The target is a transcription factor zinc-finger domain-containing protein from Micromonosporaceae.

Target sequence: MNDSEKFACTSCGQDWQTWYRVRGGGRLFLLCPECDAVWLPGDDRTGPPKHHLGALFGPQPKFFNAWALIEECPAPPAD

Starting nanobody, numbered sequentially: QVQLQESGGGLVQAGGSLRLSCAASGSTISGYDVGWYRQAPGKEREFVAGISSDGETDYADSVKGRFTISRDNDTVYLQMNSLKPEDTAVYYCAAAPSFYRRRSDIKYYWGQGTQVTVSS

All structures and effects on binding are computed, not measured.

## Round 1

Problem: The nanobody's CDR3 residue Tyr108 hydrogen-bonds to target Asn65 and rests against Trp67 and Ala68. What does Y108F do?

Solution: It is predicted to be neutral, so the starting design remains the template, the best design so far. Phe108 loses the hydrogen bond but contacts target Phe64, Trp67 and Ala68, suggesting that the hydroxyl is dispensable.

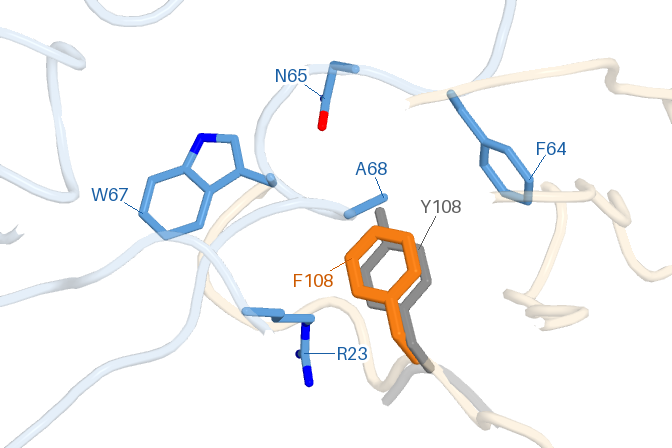
Y108F near target Phe64, Asn65, Trp67 and Ala68, with the old side chain gray, the new one orange and target residues blue. The close-ups each come from a single predicted structure, whose polar contacts are dashed; the text counts only contacts that most of the models share.

## Round 2

Problem: Tyr59 in CDR2 grazes target Pro61, while Tyr108 meets Asn65, Trp67 and Ala68. What follows from Y59F/Y108L?

Solution: Predicted affinity is about the same, and the template stays. Phe59 makes no lasting contact, Leu108 reaches only target Ala68, and the nanobody's Arg102 and Arg103 lose their salt bridges. Why these losses are tolerated is unclear.

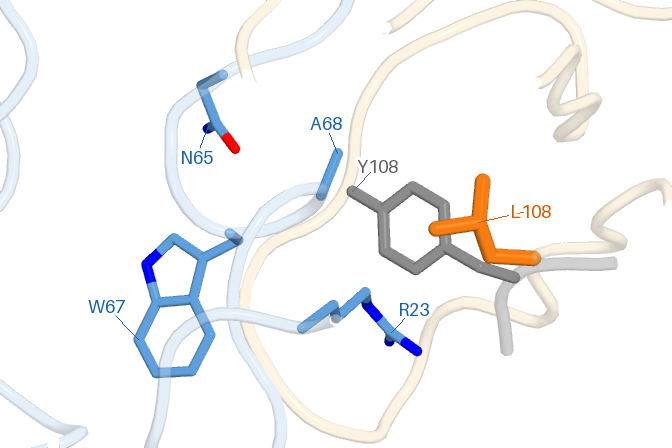
Y108L beside target Asn65, Trp67 and Ala68.

## Round 3

Problem: What happens with Y59F alone, given Tyr59's glancing contact with target Pro61?

Solution: No change in binding is predicted, and the mutation is dropped. Phe59 also just brushes Pro61, so the hydroxyl probably adds little.

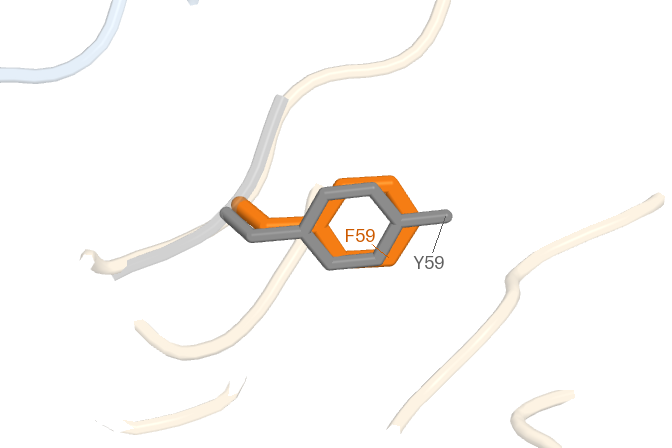
Y59F, with no target residue close enough to draw.

## Round 4

Problem: Thr28 in CDR1 has no stable target contact. How does T28S fare?

Solution: It is predicted to be neutral and is not kept. Ser28 also stays off the interface, where losing a methyl group should matter little.

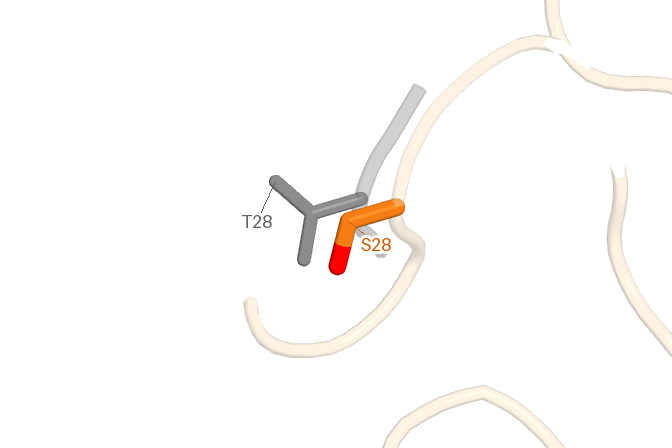
T28S, with no target residue in range.

## Round 5

Problem: Y108K puts lysine where tyrosine meets target Asn65, Trp67 and Ala68. What is the effect?

Solution: Y108K is predicted to diminish binding and is discarded. The variant's pose is too uncertain to assign contacts, but a charge plausibly suits this largely nonpolar patch poorly.

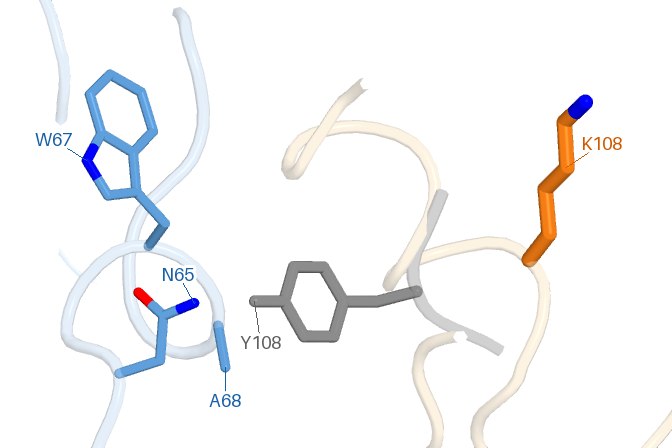
Y108K laid onto the template's pose, near target Asn65, Trp67 and Ala68.

## Round 6

Problem: Asp58 in CDR2 lies against target Pro61 and Phe63 and hydrogen-bonds to the Lys62 backbone. What does D58Q do?

Solution: Predicted affinity holds steady, as does the template. Gln58 makes the same contacts, so the negative charge seems unnecessary.

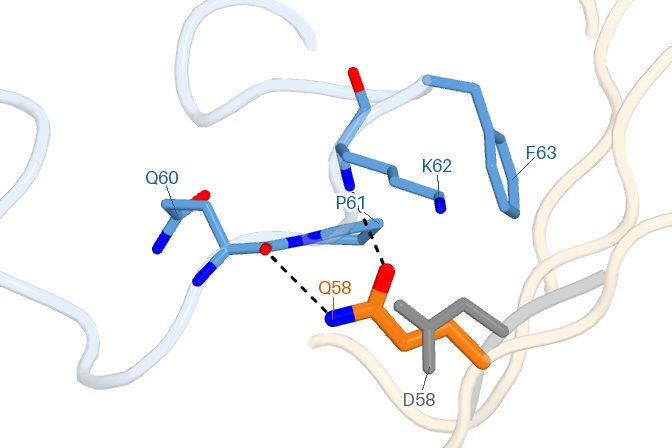
D58Q beside target Pro61, Lys62 and Phe63.

## Round 7

Problem: In CDR3, Arg103 forms a salt bridge with target Asp36, and both it and Ser104 touch Trp67. How does R103N/S104R fare?

Solution: The pair is predicted to boost binding and becomes the template. Asn103 hydrogen-bonds to target Asn65 and touches Trp67. Arg104 lies against Pro33 and Trp67 and forms salt bridges with Glu34 and Asp15, the latter previously paired with the nanobody's Arg102. Arginine may reach this acidic patch better from position 104, though neither mutation is isolated here.

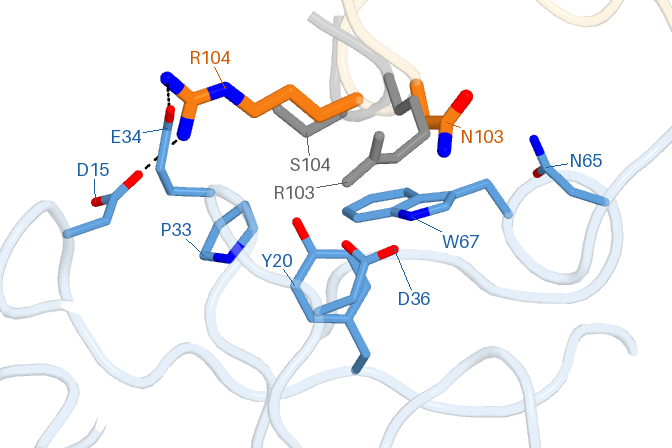
R103N/S104R among target Asp15, Pro33, Glu34, Asp36, Asn65 and Trp67.

## Round 8

Problem: Ser52 in CDR2 touches target Phe63, and Tyr108 now contacts Phe64, Trp67 and Ala68. What about S52M/Y108I?

Solution: Predicted affinity is lower, so neither is kept. Met52 still meets Phe63, Ile108 retains only Ala68, and the nanobody's Glu56 loses its salt bridge to target Lys62. Leucine at 108 was tolerated with similarly reduced contact, so the cause remains uncertain.

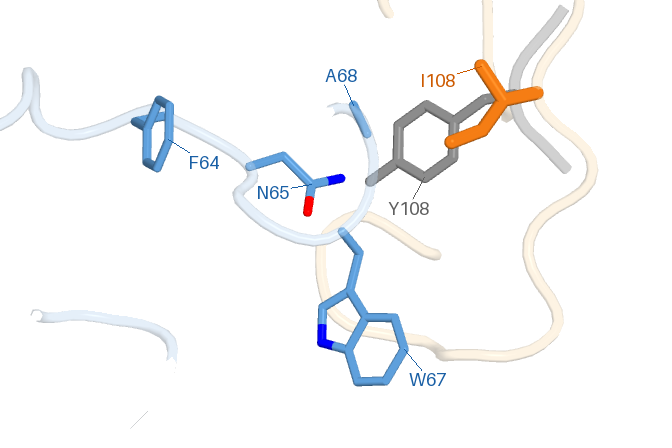
Y108I near target Phe64, Trp67 and Ala68.

## Round 9

Problem: Ile106 in CDR3 makes no persistent target contact. What does I106T do?

Solution: It is expected to enhance affinity and joins the template. Thr106 does not engage the target either, but the backbones of nanobody Phe99 and Arg101 now hydrogen-bond to target Asn65, while Asn103 loses its bond there. The smaller, polar residue may let the loop settle differently.

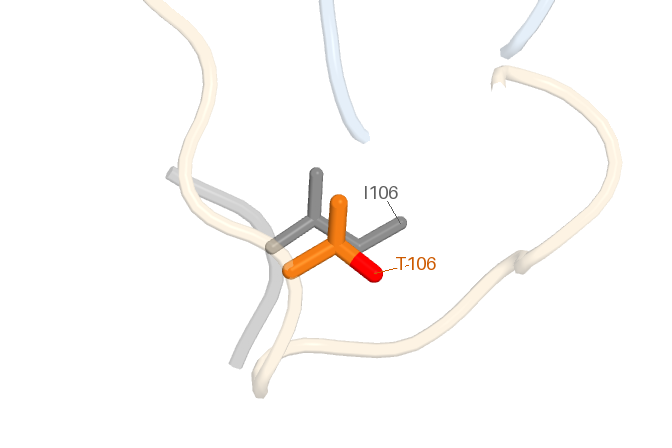
I106T, with no target residue near enough to show.

## Round 10

Problem: Asn103 now only skims target Trp67. What comes of the reversion N103R?

Solution: It is predicted to be deleterious, and Asn103 stays. Arg103 regains target Asp36 and Trp67, but framework Phe47 loses Phe63 and Phe64, and nanobody Asp58 loses Pro61. The salt bridge apparently comes at the cost of nonpolar packing elsewhere.

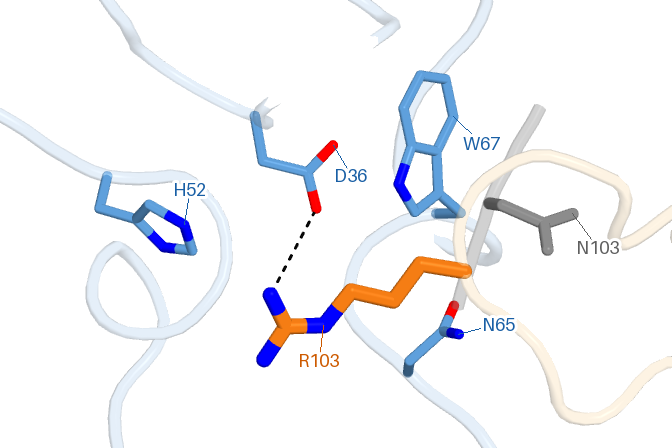
N103R near target Asp36, Asn65 and Trp67.

## Round 11

Problem: In CDR3, the Phe99 backbone hydrogen-bonds to target Asn65, and Asn103 skims Trp67. How does F99Y/N103R compare?

Solution: The pair is expected to reduce affinity and is set aside. Tyr99 has no stable contact, while Arg103 touches target Trp67 and bonds to the Glu34 backbone. The same packing is lost as in round 10, so N103R may suffice to explain the decline.

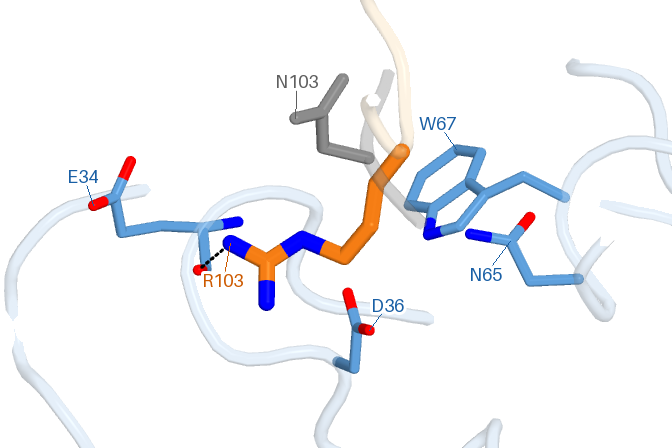
N103R beside target Glu34, Asp36 and Trp67.

## Round 12

Problem: The backbone of CDR3 Arg102 hydrogen-bonds to target Trp67, which Asn103 brushes. What does R102Y/N103M do?

Solution: Predicted affinity is lower, leaving the template unchanged. Neither new residue holds onto the target, and nanobody Phe99 loses its bond to target Asn65. These bulky, less polar replacements may unseat the loop.

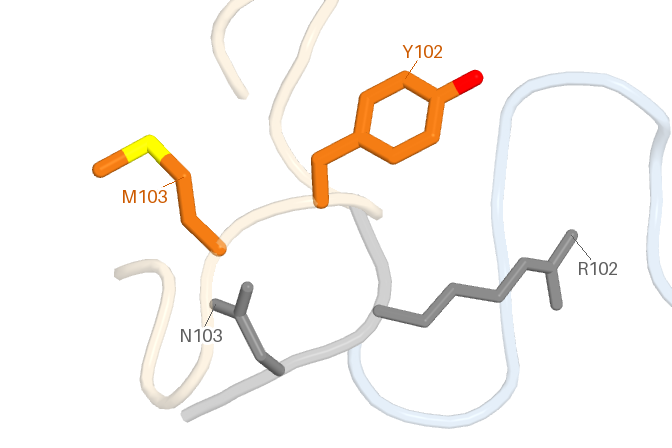
R102Y/N103M, with the template laid onto the new pose and no target residue in range.

## Round 13

Problem: Asp58 contacts target Pro61, Phe63 and the Lys62 backbone, while Arg102 bonds to Trp67 through its own backbone. What follows from D58S/R102N?

Solution: The pair is predicted to diminish binding sharply and is rejected. Ser58 keeps only Pro61, Asn102 merely grazes Lys62 and Asn65, and nanobody Phe99 and Arg101 lose their bonds to target Asn65. Both loops seem to grip less well, and either mutation could be responsible.

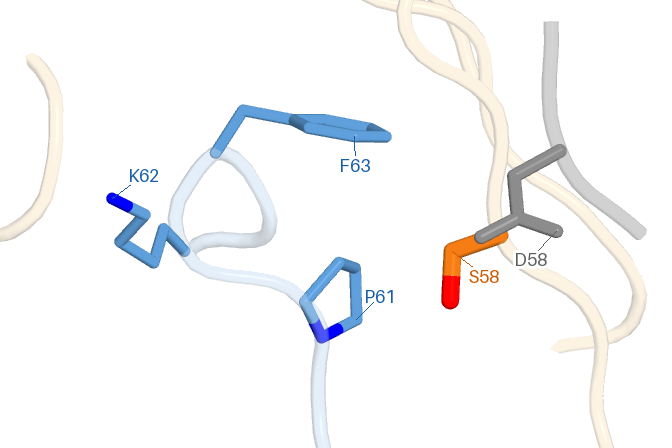
D58S beside target Pro61, Lys62 and Phe63.

## Round 14

Problem: Asp33 in CDR1 has no steady contact, whereas Asp58 meets target Pro61, Lys62 and Phe63. How does D33E/D58Y fare?

Solution: Predicted affinity is higher, and both enter the template. Glu33 stays off the interface, Tyr58 lies against Pro61 and Phe63 without the Lys62 hydrogen bond, and nanobody Arg102 gains a salt bridge to target Glu34. An aromatic ring plausibly suits proline and phenylalanine, but D33E may also contribute.

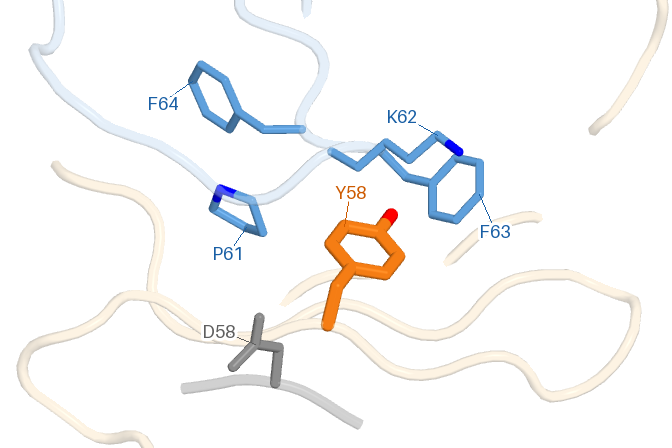
D58Y near target Pro61, Lys62, Phe63 and Phe64.

## Round 15

Problem: Tyr58 rests on target Pro61 and Phe63, and Arg102 pairs with Glu34. What does Y58S/R102N do?

Solution: It is expected to reduce affinity greatly and is not adopted. Ser58 touches Pro61 and bonds to the Lys62 backbone but misses Phe63, while Asn102 has no lasting contact. Losing the ring, the salt bridge or both probably explains the drop.

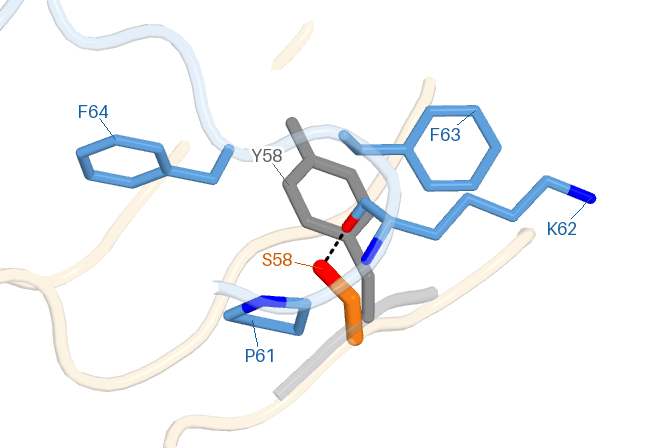
Y58S near target Pro61, Lys62 and Phe63.

## Round 16

Problem: Ser52 no longer has a stable target contact. What is the effect of S52I?

Solution: S52I is predicted to be beneficial and is carried forward. Ile52 reaches target Phe63, and its branched, nonpolar side chain likely covers that ring better than serine can.

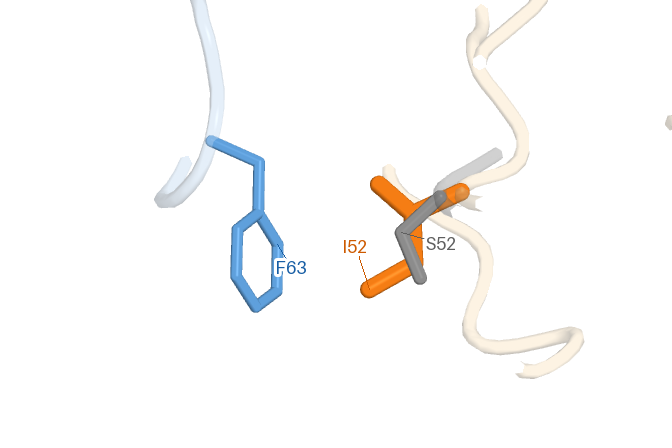
S52I beside target Phe63.

## Round 17

Problem: Y58W enlarges the ring lying against target Pro61 and Phe63. What happens?

Solution: Predicted affinity is much lower, so Tyr58 stays. Trp58 keeps both contacts, but nanobody Ile52 loses target Phe63, suggesting that the larger ring crowds this shared surface.

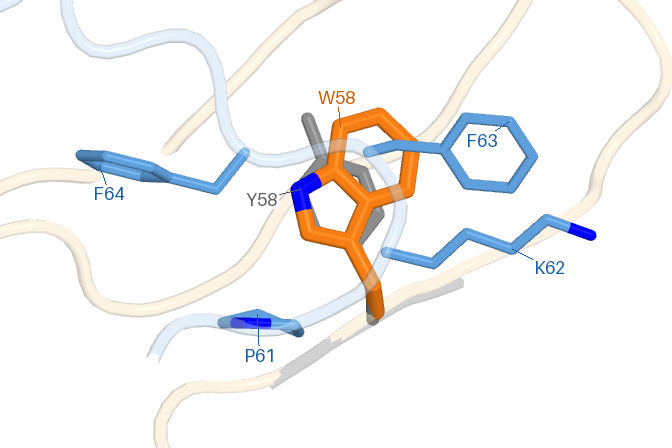
Y58W near target Pro61, Phe63 and Phe64.

## What the predictions favor

The best design carries D33E/S52I/D58Y/R103N/S104R/I106T. It has a confidently modelled interface and is predicted to bind far better than the starting nanobody.

Final sequence: QVQLQESGGGLVQAGGSLRLSCAASGSTISGYEVGWYRQAPGKEREFVAGIISDGETYYADSVKGRFTISRDNDTVYLQMNSLKPEDTAVYYCAAAPSFYRRNRDTKYYWGQGTQVTVSS

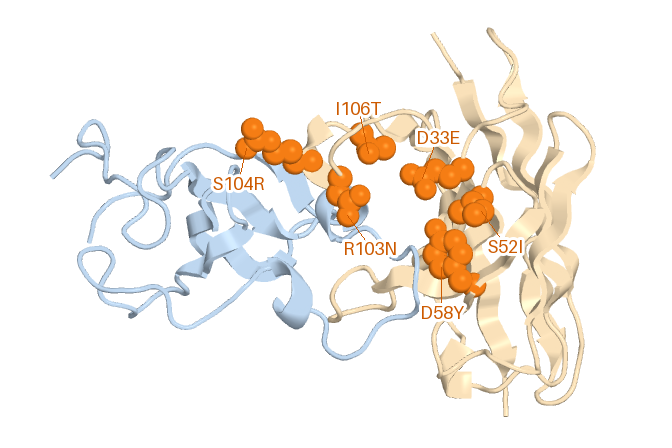
The final complex, with the target pale blue, the nanobody pale orange and the mutated side chains as orange spheres.

The predictions favor nonpolar cover for target Pro61, Phe63 and Phe64, supplied by the nanobody's Phe47, Ile52 and Tyr58. In CDR3, they favor arginine at 104 facing target Asp15, Glu34 and Trp67, a small polar asparagine at 103 beside Asn65, and threonine over isoleucine at 106. Position 108, against target Ala68, accepts tyrosine, phenylalanine or leucine in the starting design.

Framework contacts, untested by mutation, complete the interface. Nanobody Tyr37 and Arg45 meet target Leu69, Gln39 bonds to the Gly24 backbone, Glu44 pairs with Arg27, and Trp110 rests on Arg23.

The predictions disfavor tryptophan at 58, lysine at 108 and a return to arginine at 103. Serine at 58 and replacements of Arg102 also call for caution, although they appear only in paired mutations.